# Substitutions in a minibinder against Ferroplasma TrmB

The target is the transcriptional regulator TrmB from Ferroplasma.

Target sequence: MGSFNQILDENATCRDMFEYFFDLSPADVAVLYSLDNETGATLDDVAVKVHKDRTTVFRSLQRLVGTGIVTKKKSILEKGGYYYSYSRISKAKIVELINNREGEFHSVLQCLLKDMESEFKK

Starting binder sequence: PLTPELQEAAKEAGAYIAAEAMSRGGPVSKDEYLEIMRKGRDETSDPNEKAVFQLYIDQLQSKGIPAEKLNKHMREAQDQDEMPDLVEFFAQN

Predicted structure:
Amino acid sequence: MGSFNQILDENATCRDMFEYFFDLSPADVAVLYSLDNETGATLDDVAVKVHKDRTTVFRSLQRLVGTGIVTKKKSILEKGGYYYSYSRISKAKIVELINNREGEFHSVLQCLLKDMESEFKK
Amino acid sequence: PLTPELQEAAKEAGAYIAAEAMSRGGPVSKDEYLEIMRKGRDETSDPNEKAVFQLYIDQLQSKGIPAEKLNKHMREAQDQDEMPDLVEFFAQN
């Protein structure tokens, strides 16, 4: 998991940013980097691309969908079947999502600082 | 109530079954679920996971549950972006 000190390190990377803000593992971030904004990928497509078993990739995709960075689409086939595909949101929306997370953190921090002031007598 | 080790094994087995079912791209038959469960049982090296897969096989065979009930459970979990809970499913059916 990412830590606050890890993200503030002068050698911090974009991957550290995703790990910290969304509570993602390095394996989850590798799955994220395998996706793009325009082309959906199936579970099997992603599993092949990242060289991981289907179950591991499935868990990562479910976590990524939960963060809002990845979207899942159900497609109905003409013969009555269906499949799920996954894509990453646009770069502009990722920037917006992370800025919103930072804003939420700032608001929580201000509340906690006020709580601390009442907990400390001096 | 399951031990923490069996709870983790149940979650891993459930994820395996869900991932395999999703790859099939449509309604999964009872025989296909049994095939998936047996494959998972035979592939894992974890005795707890083997036991859980066998429990799911036994429950599916013994209770006469229509495959469509399990398909609905799996589909509802996927539509809500949740992992299916097969321990709960078989306890309720």
């Amino acid at each position: 998991m990412g830590s606050f000190n890890q993200i503030l390190d002068e050698n911090a990377t974009c991957r550290d940013m995703f790990e910290y803000f969304f509570d993602l593992s390095p394996a989850d971030v590798a799955v994220l980097y395998s996706l793009d904004n325009e082309t959906g990928a199936t579970l099997d497509d992603v599993a092949v691309k990242v060289h991981k078993d289907r179950t591991t990739v499935f868990r990562s995709l479910q976590r990524l969908v939960g963060t809002g960075i990845v979207t899942k689409k159900k497609s109905i086939l003409e013969k009555g079947g269906y499949y799920y595909s996954y894509s990453r949101i646009s770069k502009a929306k990722i920037v917006e999502l992370i800025n919103n997370r930072e804003g939420e953190f700032h608001s929580v921090l201000q509340c906690l600082l006020k709580d601390m002031e009442s907990e400390f007598k001096k | 109530p399951l031990t923490p080790e069996l709870q983790e094994a149940a979650k891993e087995a459930g994820a395996y079954i869900a991932a395999e079912a999703m790859s099939r791209g449509g309604p999964v038959s009872k025989d296909e679920y049994l095939e998936i469960m047996r494959k998972g049982r035979d592939e894992t090296s974890d005795p707890n996971e083997k036991a859980v897969f066998q429990l799911y096989i036994d429950q599916l065979q013994s209770k006469g549950i229509p495959a469509e009930k399990l398909n609905k459970h799996m589909r509802e979990a996927q539509d809500q972006d949740e992992m299916p809970d097969l321990v709960e499913f078989f306890a309720q059916n």

All structures and binding effects described here are computed predictions rather than measurements.

## 1. Ala19Phe

In the starting design, which is the first reference, binder Ala19 in helix 1 rests against target Arg54 and Phe58. The Ala19Phe mutant is predicted to bind much worse. It cannot be placed reliably on the target, probably because this site has no room for an aromatic ring.

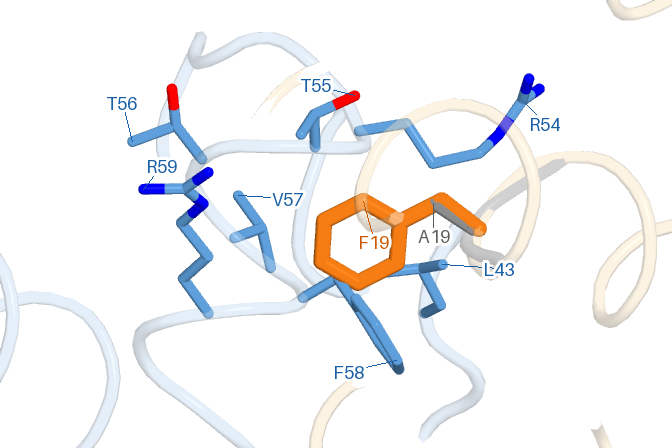
Ala19Phe laid onto the reference pose near target Arg54 and Phe58, with the old side chain gray, the new one orange and target residues blue. Here and below, any dashes link polar atoms that lie close in one sampled model; only those that persist from model to model count as bonds in the text.

## 2. Glu20Gln

Binder Glu20, also in helix 1, forms a salt bridge with target Arg54. With Glu20Gln, computed binding goes down sharply, and the binding mode becomes uncertain. Glutamine has nearly the same shape as glutamate, so the negative charge is probably what matters.

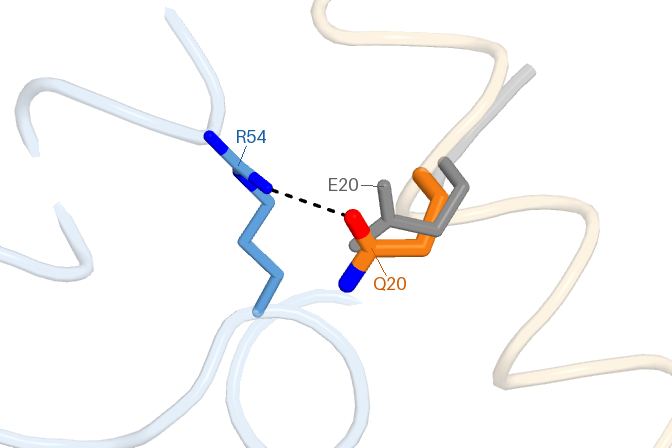
Glu20Gln beside target Arg54.

## 3. Ala15Met, Ser23Glu, Gln78Arg and Asp81Leu

In helix 1, Ala15 touches target Arg59, and Ser23 hydrogen-bonds to target Asp44 and Arg54. Gln78 in helix 4 meets target Phe58, Lys72 and Tyr84, while loop residue Asp81 touches target Val65 and pairs with Lys72. The fourfold mutant is predicted to bind far worse. No dependable complex emerges. Glu23 might repel target Asp44, and Arg78 target Lys72, but no substitution can be blamed individually.

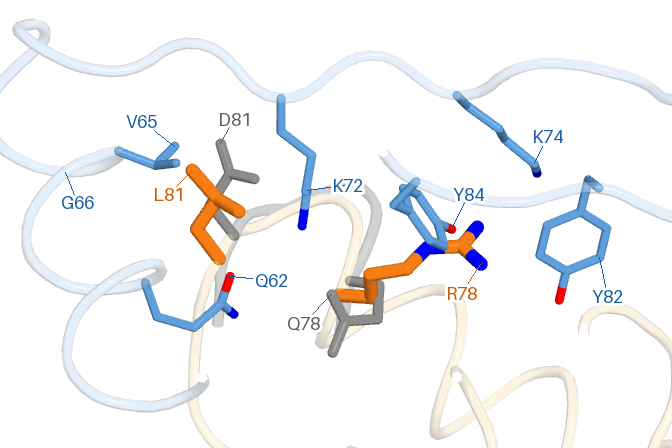
Asp81Leu and Gln78Arg laid onto the reference pose near target Val65, Lys72 and Tyr84.

## 4. Arg75Glu

Binder Arg75 in helix 4 only grazes target Lys74. Computed binding goes up greatly with Arg75Glu, and this mutant becomes the reference. Glu75 forms a salt bridge with target Lys74 and lies against Tyr82. Elsewhere, binder Met22 reaches target Tyr86, and binder Gly26 gains a backbone-to-backbone hydrogen bond with target Tyr82. Turning a like-charged pair into an attractive one probably explains the gain.

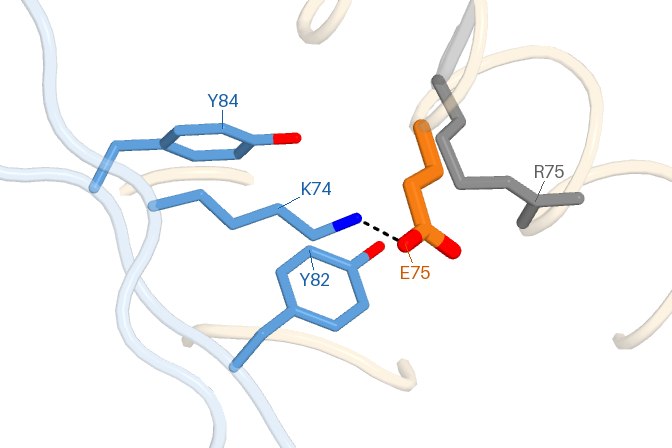
Arg75Glu with target Lys74, Tyr82 and Tyr84.

## 5. Ser23Thr

Ser23Thr adds a methyl group to the binder residue that hydrogen-bonds to target Asp44 and Arg54. The mutant is predicted to bind worse. Thr23 touches both partners but bonds to neither, and the backbone bond from binder Gly26 is also lost. Branching may keep the hydroxyl from adopting the orientation that serine allows.

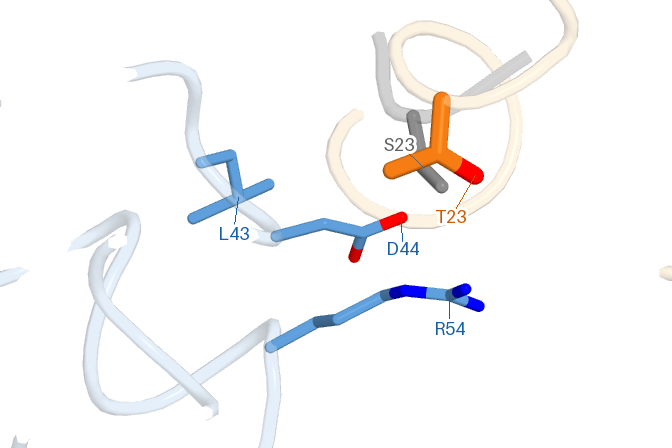
Ser23Thr with target Leu43, Asp44 and Arg54.

## 6. Glu12Lys, Ala19Ile, Gly26Glu and Asp81His

Binder Glu12 in helix 1 and Asp81 form salt bridges with target Arg59 and Lys72, respectively. Ala19 sits against target Arg54 and Phe58, and Gly26 bonds to the backbone of target Tyr82. Together, the substitutions send computed binding steeply down. Both salt bridges and the backbone bond disappear, although Ile19 adds a contact with target Leu43. The polar losses are a plausible cause, but their effects cannot be separated.

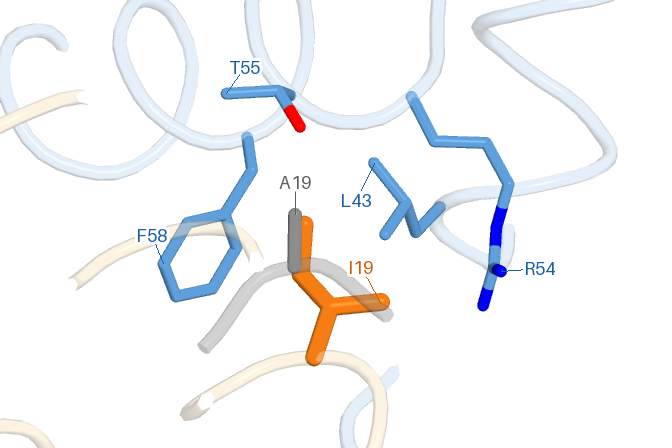
Ala19Ile among target Leu43, Arg54, Thr55 and Phe58.

## 7. Gly26Asn

Binder Gly26, in the loop after helix 1, pairs its backbone with that of target Tyr82. Predicted binding is essentially unchanged by Gly26Asn, and the reference keeps glycine. Asn26 touches and hydrogen-bonds to the same tyrosine, which may offset the loss of the backbone pairing and of some packing by binder Glu20 and Met22.

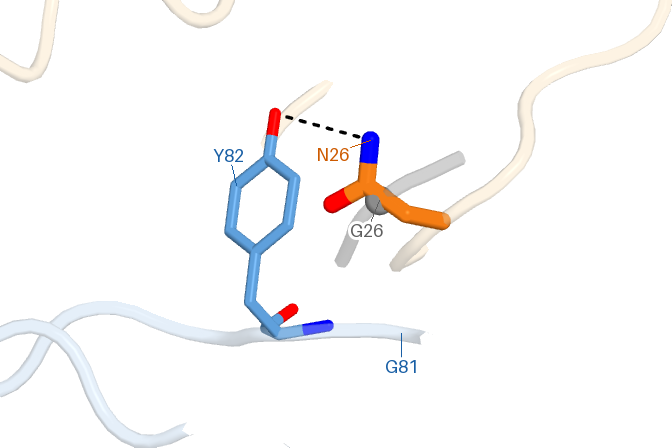
Gly26Asn beside target Gly81 and Tyr82.

## 8. Ser23Tyr, Asn71Trp, Gln78Phe and Asp81Met

Binder Ser23 bonds to target Asp44 and Arg54, Asn71 in helix 4 brushes target Tyr82, and Gln78 and Asp81 both make polar contacts with target Lys72. This mutant is predicted to bind much worse, and its position on the target is unresolved. Added bulk and lost polar bonds could both contribute.

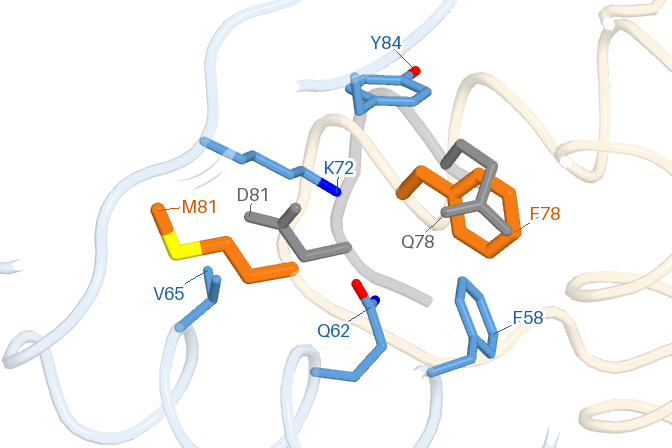
Gln78Phe and Asp81Met near target Phe58, Val65, Lys72 and Tyr84.

## 9. Ala18Ile, Gly25Phe, Asp81Met and Met83Tyr

Binder Ala18 in helix 1 and loop residue Met83 both lean on target Phe58. Loop residue Gly25 skims target Tyr82, and Asp81 meets target Val65 and Lys72. Computed binding goes down markedly when all four change. Ile18 and Tyr83 still touch target Phe58, and Tyr83 also reaches Arg59, but Phe25 finds no stable partner. Met81 cannot form the salt bridge, and binder Ser23 loses its bond to target Asp44. The larger side chains may together disturb the fit.

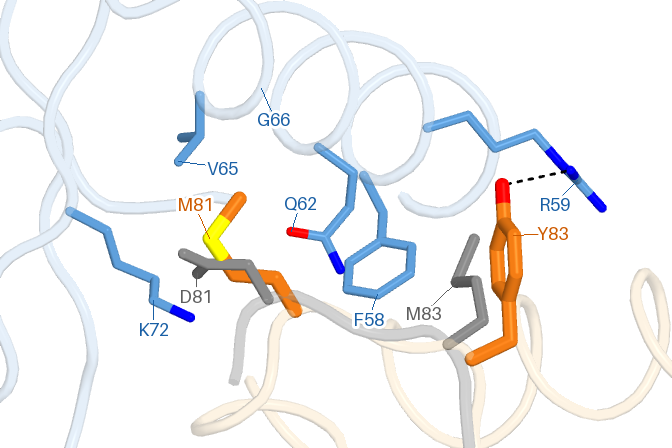
Asp81Met and Met83Tyr near target Phe58, Arg59, Val65 and Lys72.

## 10. Asp79Asn

In the reference, Asp79 of helix 4 forms a salt bridge with target Lys74 and a hydrogen bond with target Tyr84. Asp79Asn leaves computed binding about level and is not carried forward. Asn79 makes no persistent target contact, so these interactions appear dispensable, perhaps because binder Glu75 already pairs with the lysine.

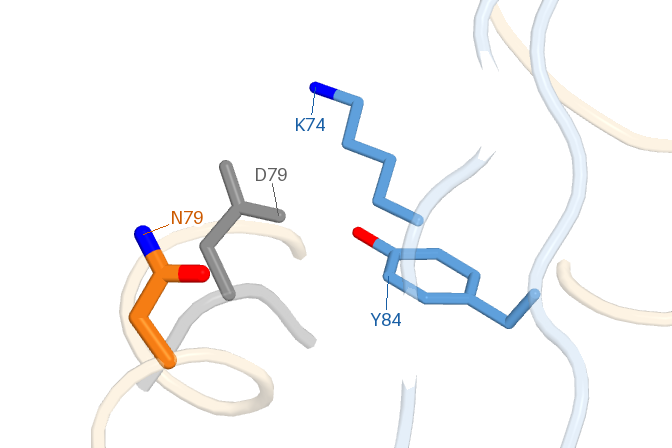
Asp79Asn with target Lys74 and Tyr84.

## 11. Met22Glu

Binder Met22 in helix 1 lies among target Leu43, Phe58, Tyr84 and Tyr86. The Met22Glu mutant is predicted to bind better and becomes the reference. Glu22 keeps these neighbors and adds a hydrogen bond to target Tyr86. Meanwhile, binder Ala15 regains contact with target Arg59, and binder Gln78 leaves target Phe58. The patch looks hydrophobic, but its tyrosine hydroxyl apparently rewards a side chain with a polar tip.

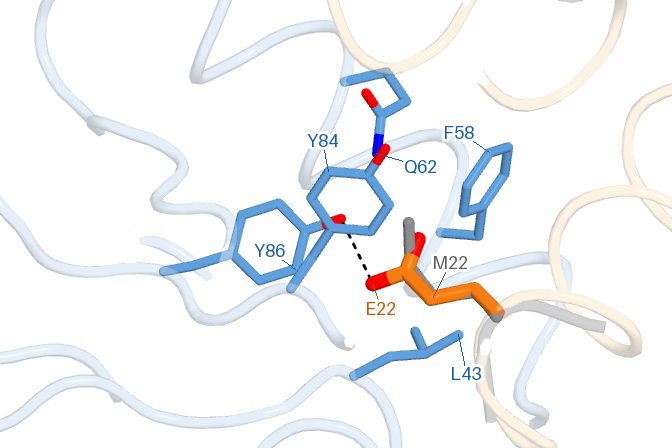
Met22Glu among target Leu43, Phe58, Tyr84 and Tyr86.

## 12. Glu12Asp

Glu12Asp shortens the binder side chain that pairs with target Arg59. Predicted binding holds steady, and the reference is retained. Asp12 makes the same salt bridge, suggesting that the flexible arginine accommodates either length.

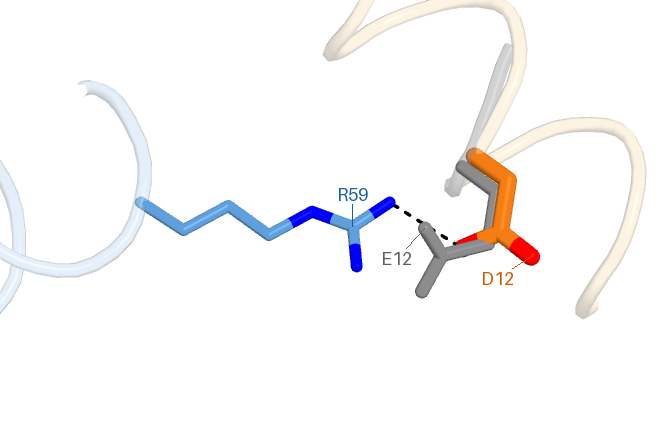
Glu12Asp beside target Arg59.

## 13. Glu12Asp, Gly14Asn, Gln78Met and Asp81Asn

Binder Glu12 pairs with target Arg59, whereas Gly14 in the same helix has no regular target contact. Gln78 hydrogen-bonds to target Lys72 and touches Tyr84, and Asp81 meets target Val65 and Lys72. Computed binding goes up, and all four substitutions enter the reference.

Asp12 preserves its salt bridge, and Asn14 remains without a partner. Met78 keeps the backbone bond to target Lys72 and the contact with Tyr84, but loses the side-chain bond. Asn81 gives up the salt bridge, stays against target Val65 and hydrogen-bonds to the backbone of target Gln62. Because Glu12Asp alone is neutral, the gain probably lies among the other three substitutions, none of which is isolated.

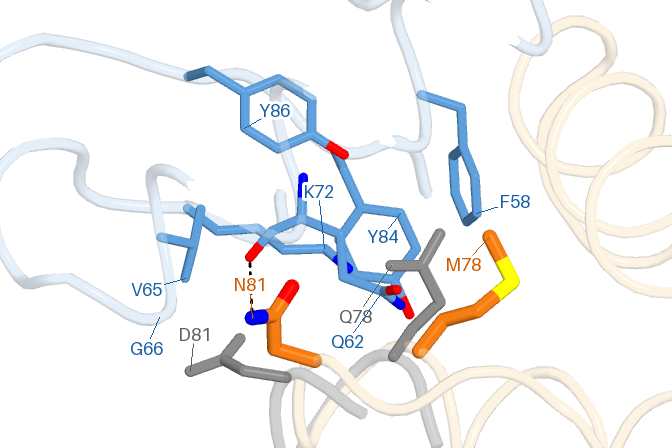
Gln78Met and Asp81Asn near target Gln62, Val65, Lys72 and Tyr84.

## 14. Ala18Leu

Binder Ala18 presents its methyl group to target Phe58. With Ala18Leu, the design is predicted to bind worse. Leu18 touches the same ring and gains no new partner, while binder Glu20 loses its packing against target Arg54. Crowding is possible, but the contacts do not clearly explain the decline.

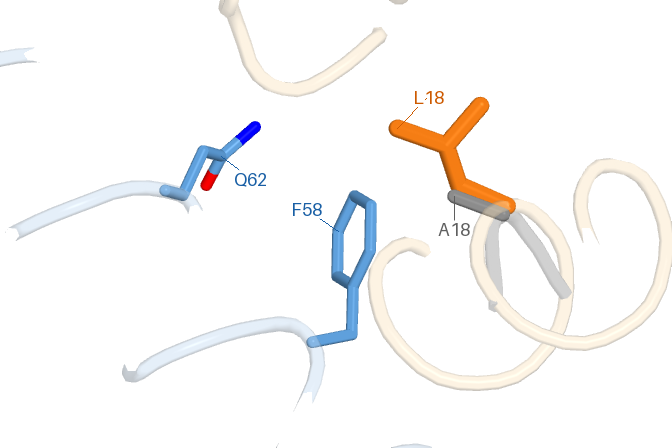
Ala18Leu beside target Phe58 and Gln62.

## 15. Glu75Pro

Binder Glu75 pairs with target Lys74 and rests on Tyr82. Computed binding goes down with Glu75Pro. The salt bridge is gone, and Pro75 makes only glancing contact with target Tyr82 and Tyr84. Binder Met78 also trades its contacts with target Lys72 and Tyr84 for one with Phe58. Besides removing the charge, proline may distort helix 4.

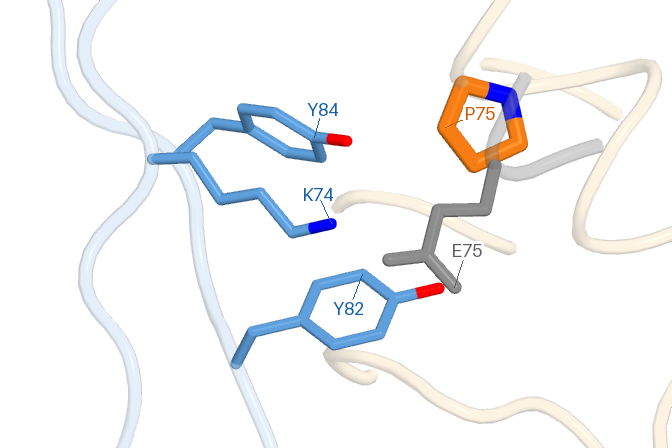
Glu75Pro with target Lys74, Tyr82 and Tyr84.

## 16. Glu22Met

Glu22Met restores the starting residue where the binder's glutamate hydrogen-bonds to target Tyr86. The reversion is predicted to bind worse. Met22 has the same neighbors but lacks that bond, and binder Gly26 loses its backbone pairing with target Tyr82. This agrees with mutant 11 and supports a role for the polar tip.

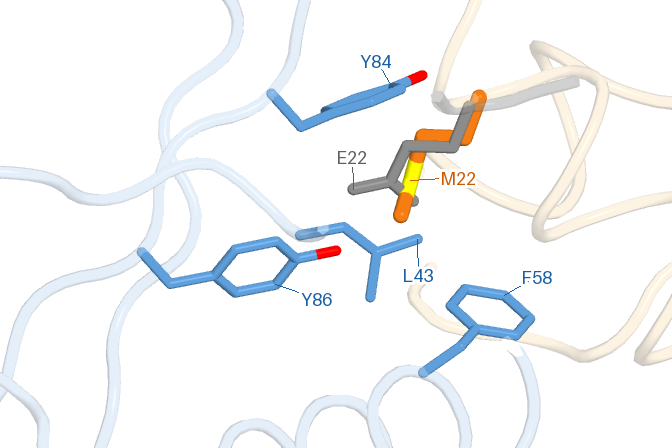
Glu22Met among target Leu43, Phe58, Tyr84 and Tyr86.

## 17. Lys11Tyr, Ser23Lys, Glu75Leu and Met78Ile

In helix 1, Lys11 lightly touches target Arg59, and Ser23 bonds to target Asp44 and Arg54. In helix 4, Glu75 pairs with target Lys74, and Met78 meets target Lys72 and Tyr84. For this combination, computed binding goes down. Tyr11 settles against target Arg59, and Ile78 keeps the methionine's contacts. Lys23 forms a salt bridge with target Asp44 but brings a positive charge close to Arg54, and Leu75 loses the pairing with target Lys74. Either electrostatic change could contribute.

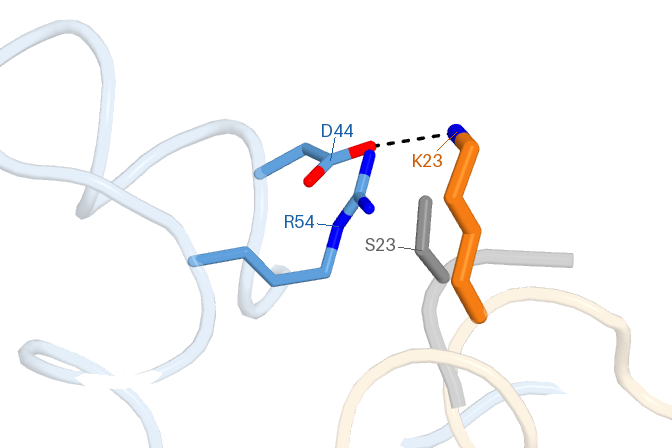
Ser23Lys with target Asp44 and Arg54.

## Final design and target preferences

Mutant 13 is the best design overall and is predicted to bind far better than the start, with a confidently modelled interface. It carries Glu12Asp, Gly14Asn, Met22Glu, Arg75Glu, Gln78Met and Asp81Asn.

Final binder sequence: PLTPELQEAAKDANAYIAAEAESRGGPVSKDEYLEIMRKGRDETSDPNEKAVFQLYIDQLQSKGIPAEKLNKHMEEAMDQNEMPDLVEFFAQN

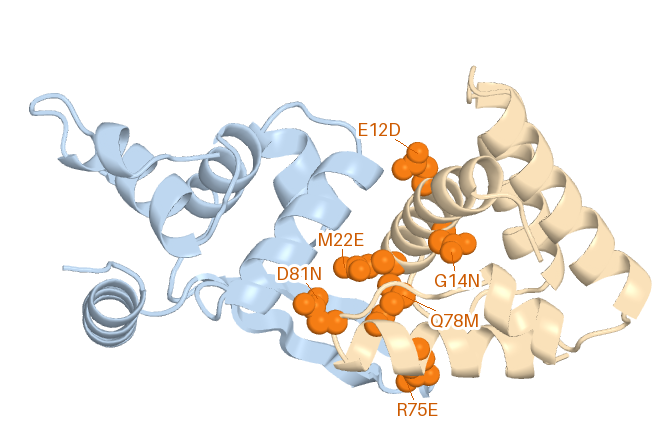
The final complex, with the target pale blue, the binder pale orange and side chains that differ from the start as orange spheres.

The predictions favor acidic binder residues opposite the target's basic ones, above all Glu20 against Arg54 and Glu75 against Lys74. Either acid serves at binder position 12, opposite target Arg59, while the charge at position 79 appears optional. Around target Phe58, they favor small alanines at binder positions 18 and 19, together with Glu22, which both packs and hydrogen-bonds to target Tyr86. Serine suits position 23, where it links target Asp44 and Arg54, and glycine or asparagine at position 26 can bond to target Tyr82. Binder Met78 and Asn81 are supported only as part of a combination.

The predictions disfavor bulk at binder positions 18 and 19, loss of the charge at 20, threonine at 23, and arginine or proline at 75. They also disfavor the tested combinations that replace polar contacts with large hydrophobic side chains.